A nanobody against a BolA family transcriptional regulator

A leucine stands out in the target's site, a greasy side chain on a helix that also carries arginine, glutamate, serine and alanine. The target is a BolA family transcriptional regulator from Pseudomonadota, possibly a single domain of it, and the binder is a nanobody. All structures and binding effects described here are computed predictions, and nothing has been measured.

Target: MDQSKRLIAIEERLRESLSVELLEIADESHMHKGHPGAASGGSHFALTIAAREFDGITLVERHRLIYSALAEFIPADIHALRITIITTQNSSNRAN

Starting nanobody: EVQLQASGGGLVQAGGSLRLSCAASGRTGSLFTMAWFRQAPGKEREFVTAILLVLGSQSYTDSVKGRFTISRDNAKNTVYLEMNSLKPEDTAVYYCATGRSANPKLAPRPESYNYWGQGTQVTVSS

In silico complex, binder last:
Amino acid sequence: MDQSKRLIAIEERLRESLSVELLEIADESHMHKGHPGAASGGSHFALTIAAREFDGITLVERHRLIYSALAEFIPADIHALRITIITTQNSSNRAN
Amino acid sequence: EVQLQASGGGLVQAGGSLRLSCAASGRTGSLFTMAWFRQAPGKEREFVTAILLVLGSQSYTDSVKGRFTISRDNAKNTVYLEMNSLKPEDTAVYYCATGRSANPKLAPRPESYNYWGQGTQVTVSS
């Protein structure tokens, strides 16, 4: 699967599973060890996401939802995933 | 593919209890919701209860609240329905279903579920 198709599939799975309000996903594989085009050893993605299901739950629980949605992509299509979760209120993060 | 096996039905007197099981097998990754629906003879299939599989949030139709409890055994990929204080109007074939959406607004909608079991008969006599 090429990287463009992989990105589309990941986004489609997240939107299928969660009520996404913001979603940005980037392929960072070329940044691994500083070699452009060296993504063959694993795919590194950066994910910025907001979803309604994140309201009122902990940071750990939010990560569980995301990883569960992407379970079929790991480890074959996603080697490393850097997650940034966007919220309008920081107080839910402090509840953990 | 995902296959669901529902079991645990039977004949029970009014006021009695039953426990239904729904075991999932196959490619169960990315499944987010399991639900029970029921269909009595001559009636349309109706939503009974659902559980969100990652965090355990539950929903119930009003007629079963306080009497039925849905739960999950994560180790067995199995969902249970504990049915207490059973009434003759609970008589139906009970179907389990599973889907890939975590959206709780979709839980009562049968079209939001990707896979269905064969069902198990529950009969409550007076």

Residues are numbered sequentially along each chain, without an antibody numbering scheme. Every mutation is in the nanobody, and each variant is compared with the baseline, the best design so far. The starting design has no reliable placement on the target, so its residues have no known partners.

The first variant changes arginine 100 to histidine in CDR3. It is inferior by the score. The nanobody remains unplaced, so contacts cannot say why the shorter, mostly neutral side chain fares worse.

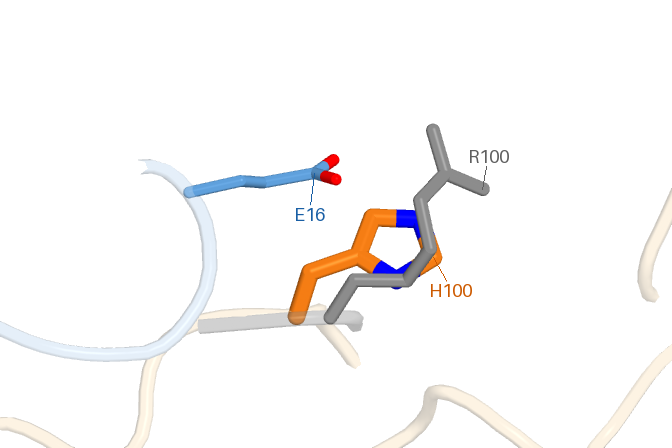
Arginine 100 to histidine near target Glu16, with the old side chain gray, the new one orange and target residues blue. Here and below, any dashes link polar atoms that lie close in one sampled model; only those that persist from model to model count as bonds in the text.

In CDR2, leucine 55 to serine trades a hydrophobic side chain for a small polar one. The result is inferior by the score and still has no settled pose. Lost nonpolar surface is a possible cause.

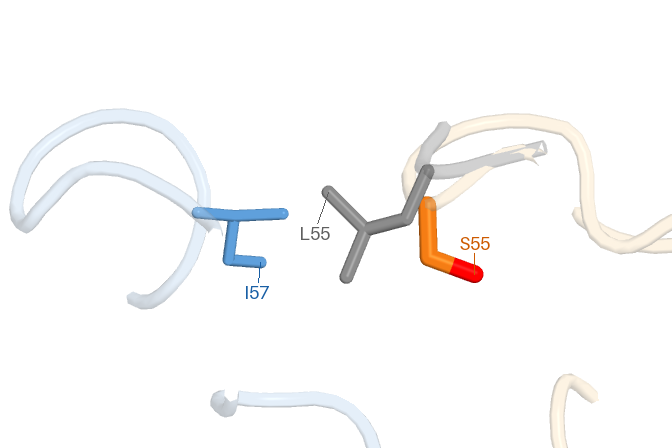
Leucine 55 to serine near target Ile57, with the old binder laid onto the new pose.

Glycine 29 to aspartate puts a negative charge into CDR1. The score rates it inferior, and there is no dependable pose to explain why.

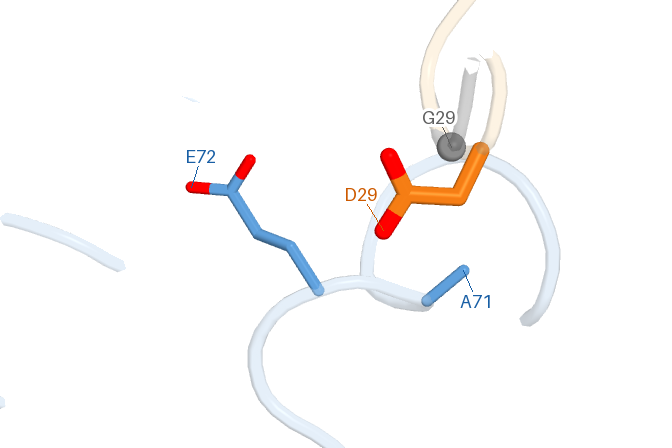
Glycine 29 to aspartate near target Ala71 and Glu72.

Also in CDR1, phenylalanine 32 to threonine removes an aromatic ring. This variant is inferior by the score. Its placement stays uncertain, though threonine offers much less surface to bury.

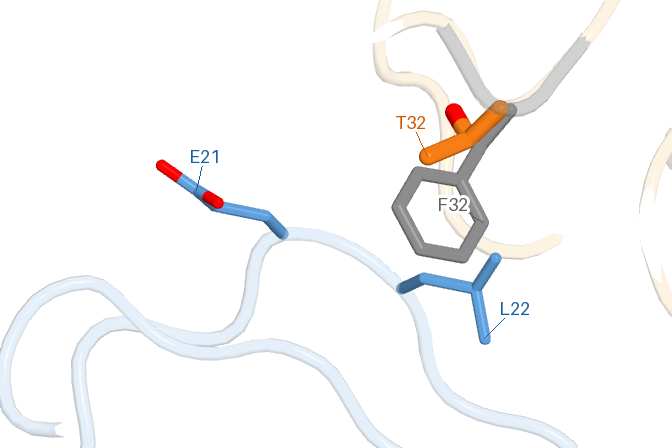
Phenylalanine 32 to threonine near target Glu21 and Leu22, with the old binder laid onto the new pose.

Asparagine 103 to glycine strips a polar side chain from CDR3. By the score it is inferior, again without a trustworthy pose.

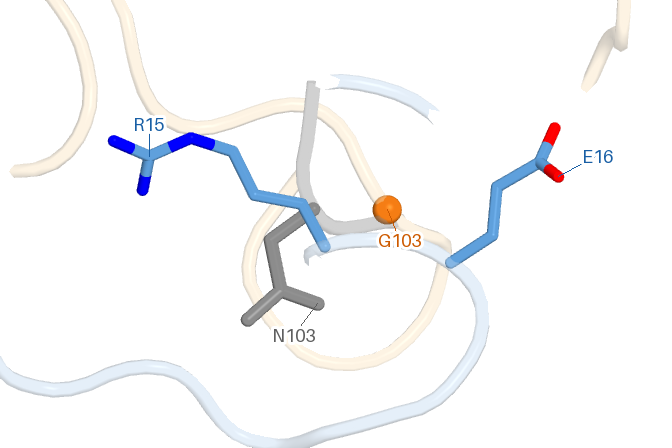
Asparagine 103 to glycine near target Arg15 and Glu16, with the old binder laid onto the new pose.

Glycine 29 to serine adds a small, uncharged side chain to CDR1. The score is about level. Ser29 only grazes the target's Ser68, Ala71 and Glu72, apparently too lightly to matter, and the mutation is not kept.

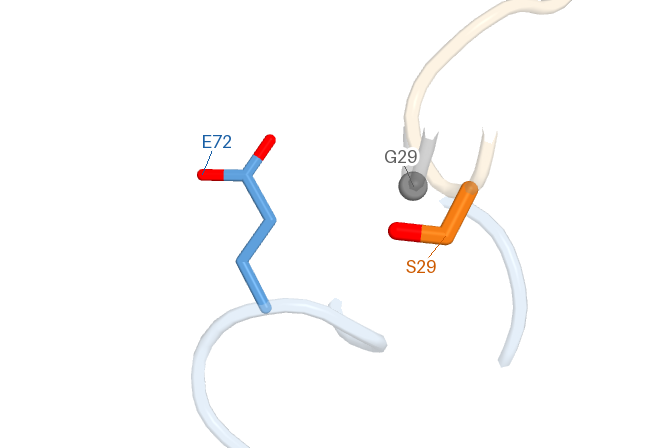
Glycine 29 to serine near target Glu72.

Valine 54 to tryptophan places a large ring in CDR2. By the score it is comparable to the baseline. The pose remains unresolved, and the valine stays.

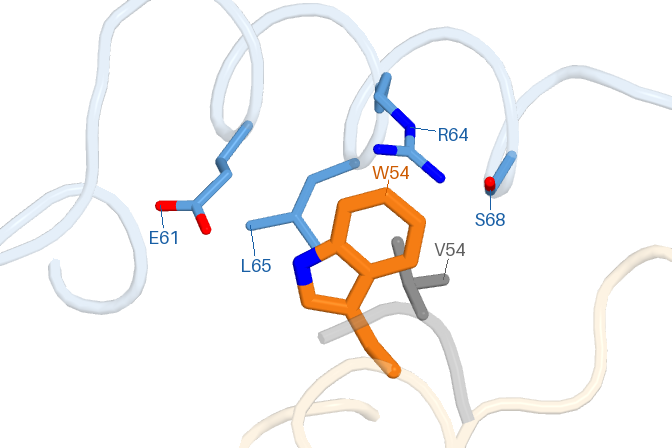
Valine 54 to tryptophan near target Glu61, Arg64, Leu65 and Ser68.

Asparagine 103 to serine shortens this CDR3 residue but leaves it polar. The score hardly moves. Ser103 brushes the target's Ser17 and Glu53 and is not adopted. Given the glycine result, a polar side chain may be useful here.

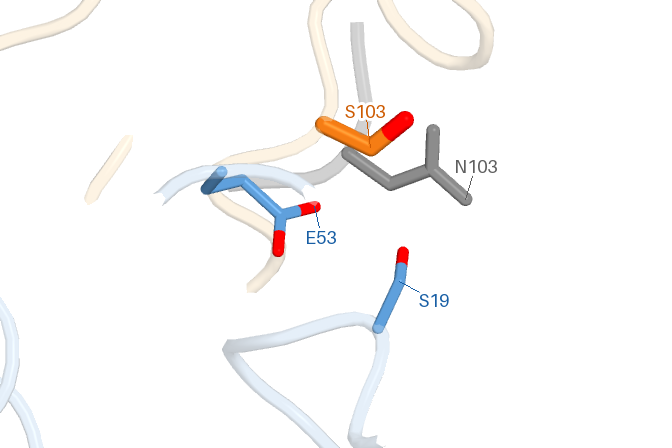
Asparagine 103 to serine near target Ser19 and Glu53.

Valine 54 to glutamine gives CDR2 a longer, flexible side chain with an amide tip. It is far superior by the score and becomes the baseline. The nanobody now has a defined pose, in which Gln54 lies against the target's Arg64, Leu65 and Ser68 and its backbone hydrogen bonds to Arg64. Glutamine probably suits this partly polar helix face because it combines reach with a polar end, whereas valine is short and tryptophan bulky and rigid.

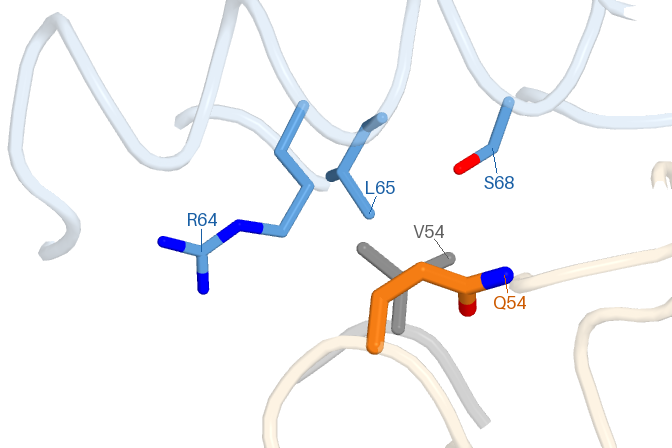
Valine 54 to glutamine with target Arg64, Leu65 and Ser68.

Arginine 100 to aspartate reverses a charge in CDR3. In the new baseline, Arg100 rests on the target's Glu16 and forms a salt bridge with it, hydrogen bonds through its backbone to Ser17, and sits near the like-charged Arg13. The variant is far inferior by the score. The defined pose disappears, plausibly because a short acid cannot replace a long base beside Glu16.

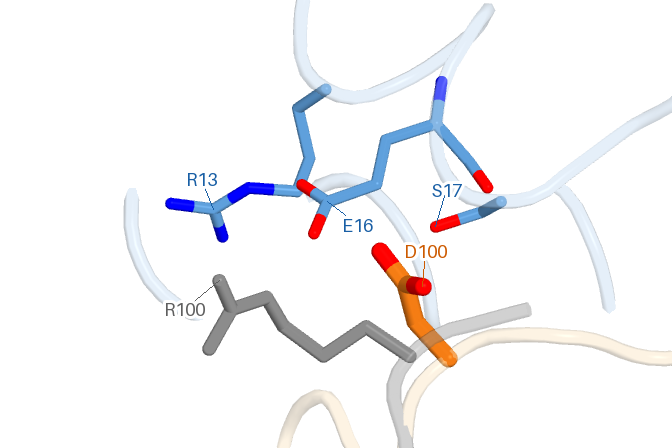
Arginine 100 to aspartate with target Arg13, Glu16 and Ser17, the variant laid onto the earlier design's pose.

Alanine 102 to phenylalanine enlarges a CDR3 residue whose backbone hydrogen bonds to the backbone of the target's Ser17. The score finds it far inferior. No reliable pose survives, which suggests that the two main chains approach too closely to admit a ring.

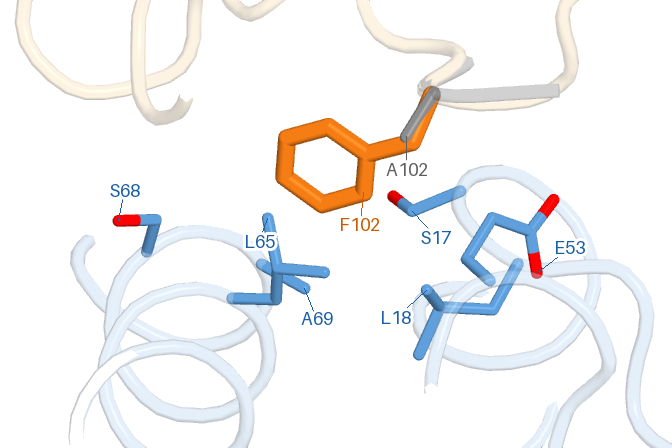
Alanine 102 to phenylalanine with target Ser17, Leu18, Glu53, Leu65, Ser68 and Ala69.

Serine 30 to proline alters a CDR1 residue that hydrogen bonds to the backbone of the target's Ser68. This is inferior by the score. Pro30 leans on the target's Arg13 instead, and the nanobody's Arg27 loses its salt bridge with target Glu72. Proline restricts the backbone and may force the loop into a less suitable shape.

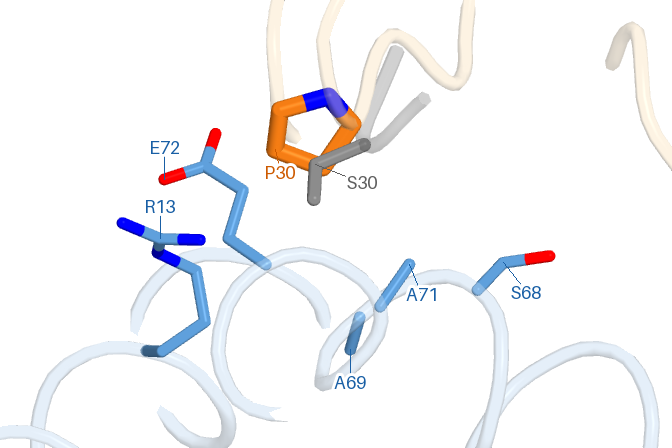
Serine 30 to proline with target Arg13, Ser68, Ala69, Ala71 and Glu72.

Phenylalanine 32 to asparagine replaces the CDR1 ring that nestles against the target's Ser17, Leu65, Ser68 and Ala69. By the score, the variant is far inferior. Its placement becomes uncertain. Those small and nonpolar target residues likely make a seat for a ring, which neither asparagine nor the earlier threonine would fill.

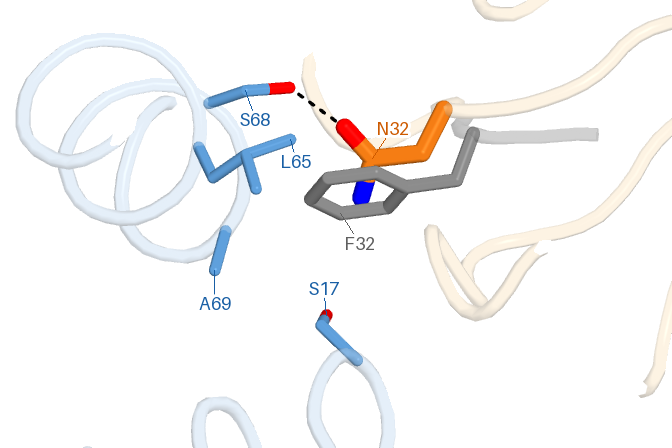
Phenylalanine 32 to asparagine with target Ser17, Leu65, Ser68 and Ala69.

Arginine 27 to lysine keeps the charge of the CDR1 residue that pairs with the target's Glu72. The score is essentially unchanged. Lys27 makes no lasting contact with the target, so the salt bridge seems to contribute little, and its loss alone is unlikely to explain the proline result. Arginine is retained.

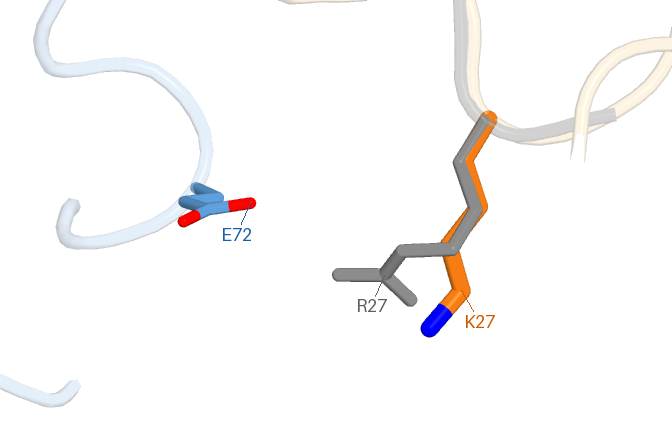
Arginine 27 to lysine near target Glu72.

Serine 30 to glycine removes the side chain that hydrogen bonds to the target's Ser68 backbone. The variant is superior by the score and, with Gln54 carried along, becomes the baseline. Gly30 only skims the target's Ser68 and Ala71, so new contacts do not explain the gain. Together with the proline result, it suggests that backbone freedom here is worth more than the hydrogen bond.

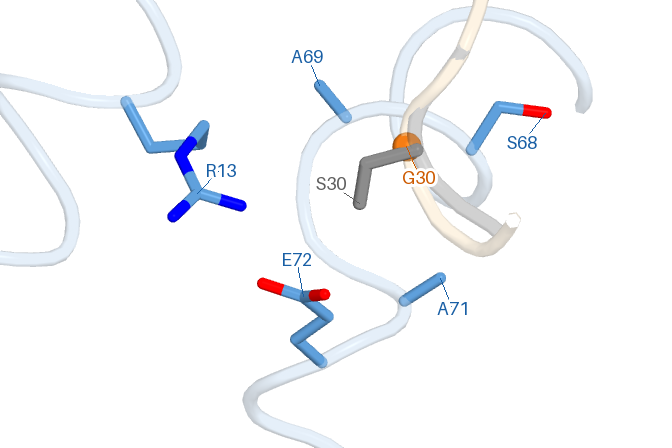
Serine 30 to glycine with target Arg13, Ser68, Ala69, Ala71 and Glu72.

Phenylalanine 32 to asparagine is now made on this baseline, where the ring still sits against the target's Ser17, Leu65, Ser68 and Ala69. It comes out far inferior by the score. This time there is a pose, with the nanobody's Asn32 and Gln54 both forming hydrogen bonds to target Ser68. These polar contacts apparently cannot make up for the ring's packing.

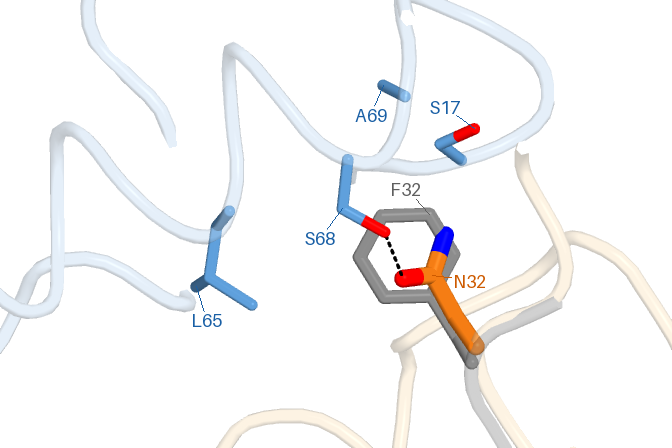
Phenylalanine 32 to asparagine in the Gly30 design, with target Ser17, Leu65, Ser68 and Ala69.

Arginine 100 to valine puts a short, neutral side chain in CDR3. In this baseline the arginine lies along the target's Glu16, near Arg13, and bonds through its backbone to Ser17, although the salt bridge is not seen. The score ranks the variant far inferior. Val100 touches both Arg13 and Glu16 and keeps the backbone bond, while the backbone of the nanobody's Gly30 gains a hydrogen bond to Arg13. These contacts do not account for the drop, but arginine's length or its charge near Glu16 may be what is missing.

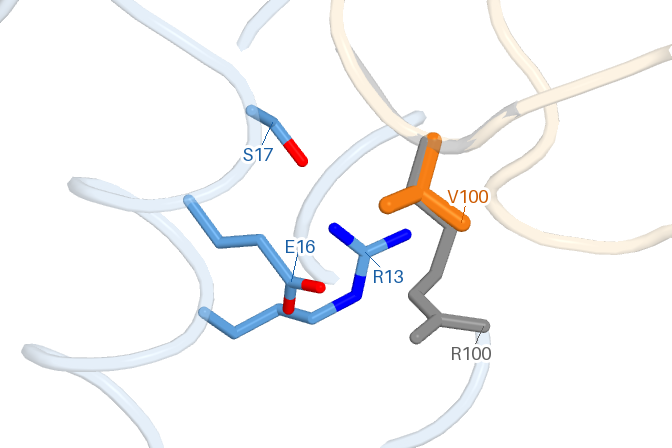
Arginine 100 to valine with target Arg13, Glu16 and Ser17.

Arginine 100 to histidine is repeated on the current baseline, replacing the same contacts with the target's Glu16 and Ser17. It is far inferior by the score, and the nanobody loses its defined pose. Like aspartate and valine, histidine lacks arginine's reach and steady positive charge, which may be the common cause.

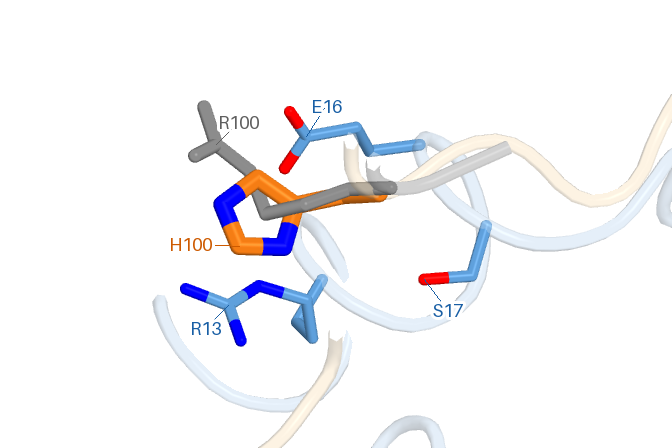
Arginine 100 to histidine with target Arg13, Glu16 and Ser17.

The best design overall carries valine 54 to glutamine and serine 30 to glycine. It is far superior to the start by the score, and its interface is predicted with moderate confidence.

Final nanobody: EVQLQASGGGLVQAGGSLRLSCAASGRTGGLFTMAWFRQAPGKEREFVTAILLQLGSQSYTDSVKGRFTISRDNAKNTVYLEMNSLKPEDTAVYYCATGRSANPKLAPRPESYNYWGQGTQVTVSS

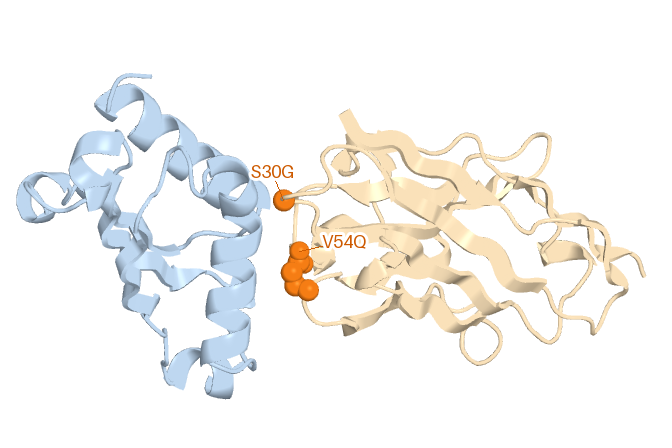
The whole final complex, with the target pale blue, the binder pale orange and the side chains that differ from the start as orange spheres.

On this target, the predictions favor a binder that covers Leu65 and reaches across to the stretch from Glu16 to Ser19. Around Leu65 they favor an aromatic ring at nanobody position 32, seated among target Ser17, Leu65, Ser68 and Ala69, and a flexible, polar glutamine at 54 against target Arg64, Leu65 and Ser68. A hydrophobic leucine at 55 completes this patch against target Ile57, Glu61 and Leu65. In CDR3 they favor arginine at 100 beside target Glu16, a small residue at 102 for backbone pairing with target Ser17, and probably a polar one at 103, where asparagine hydrogen bonds to target Ser19. Glycine is preferred at 30, while the salt bridge from 27 looks optional.

The predictions disfavor small polar replacements at 32 or 55, a ring at 102, proline at 30, aspartate at 29 and glycine at 103, though the evidence at 29, 55 and 103 comes from a baseline with no settled pose. The nanobody's Lys105 sits near the like-charged target Arg52 and remains untested. Arg100 has a similar neighbor in target Arg13, yet every replacement tried is inferior by the score, so a nearby like charge is not reason enough to remove a residue.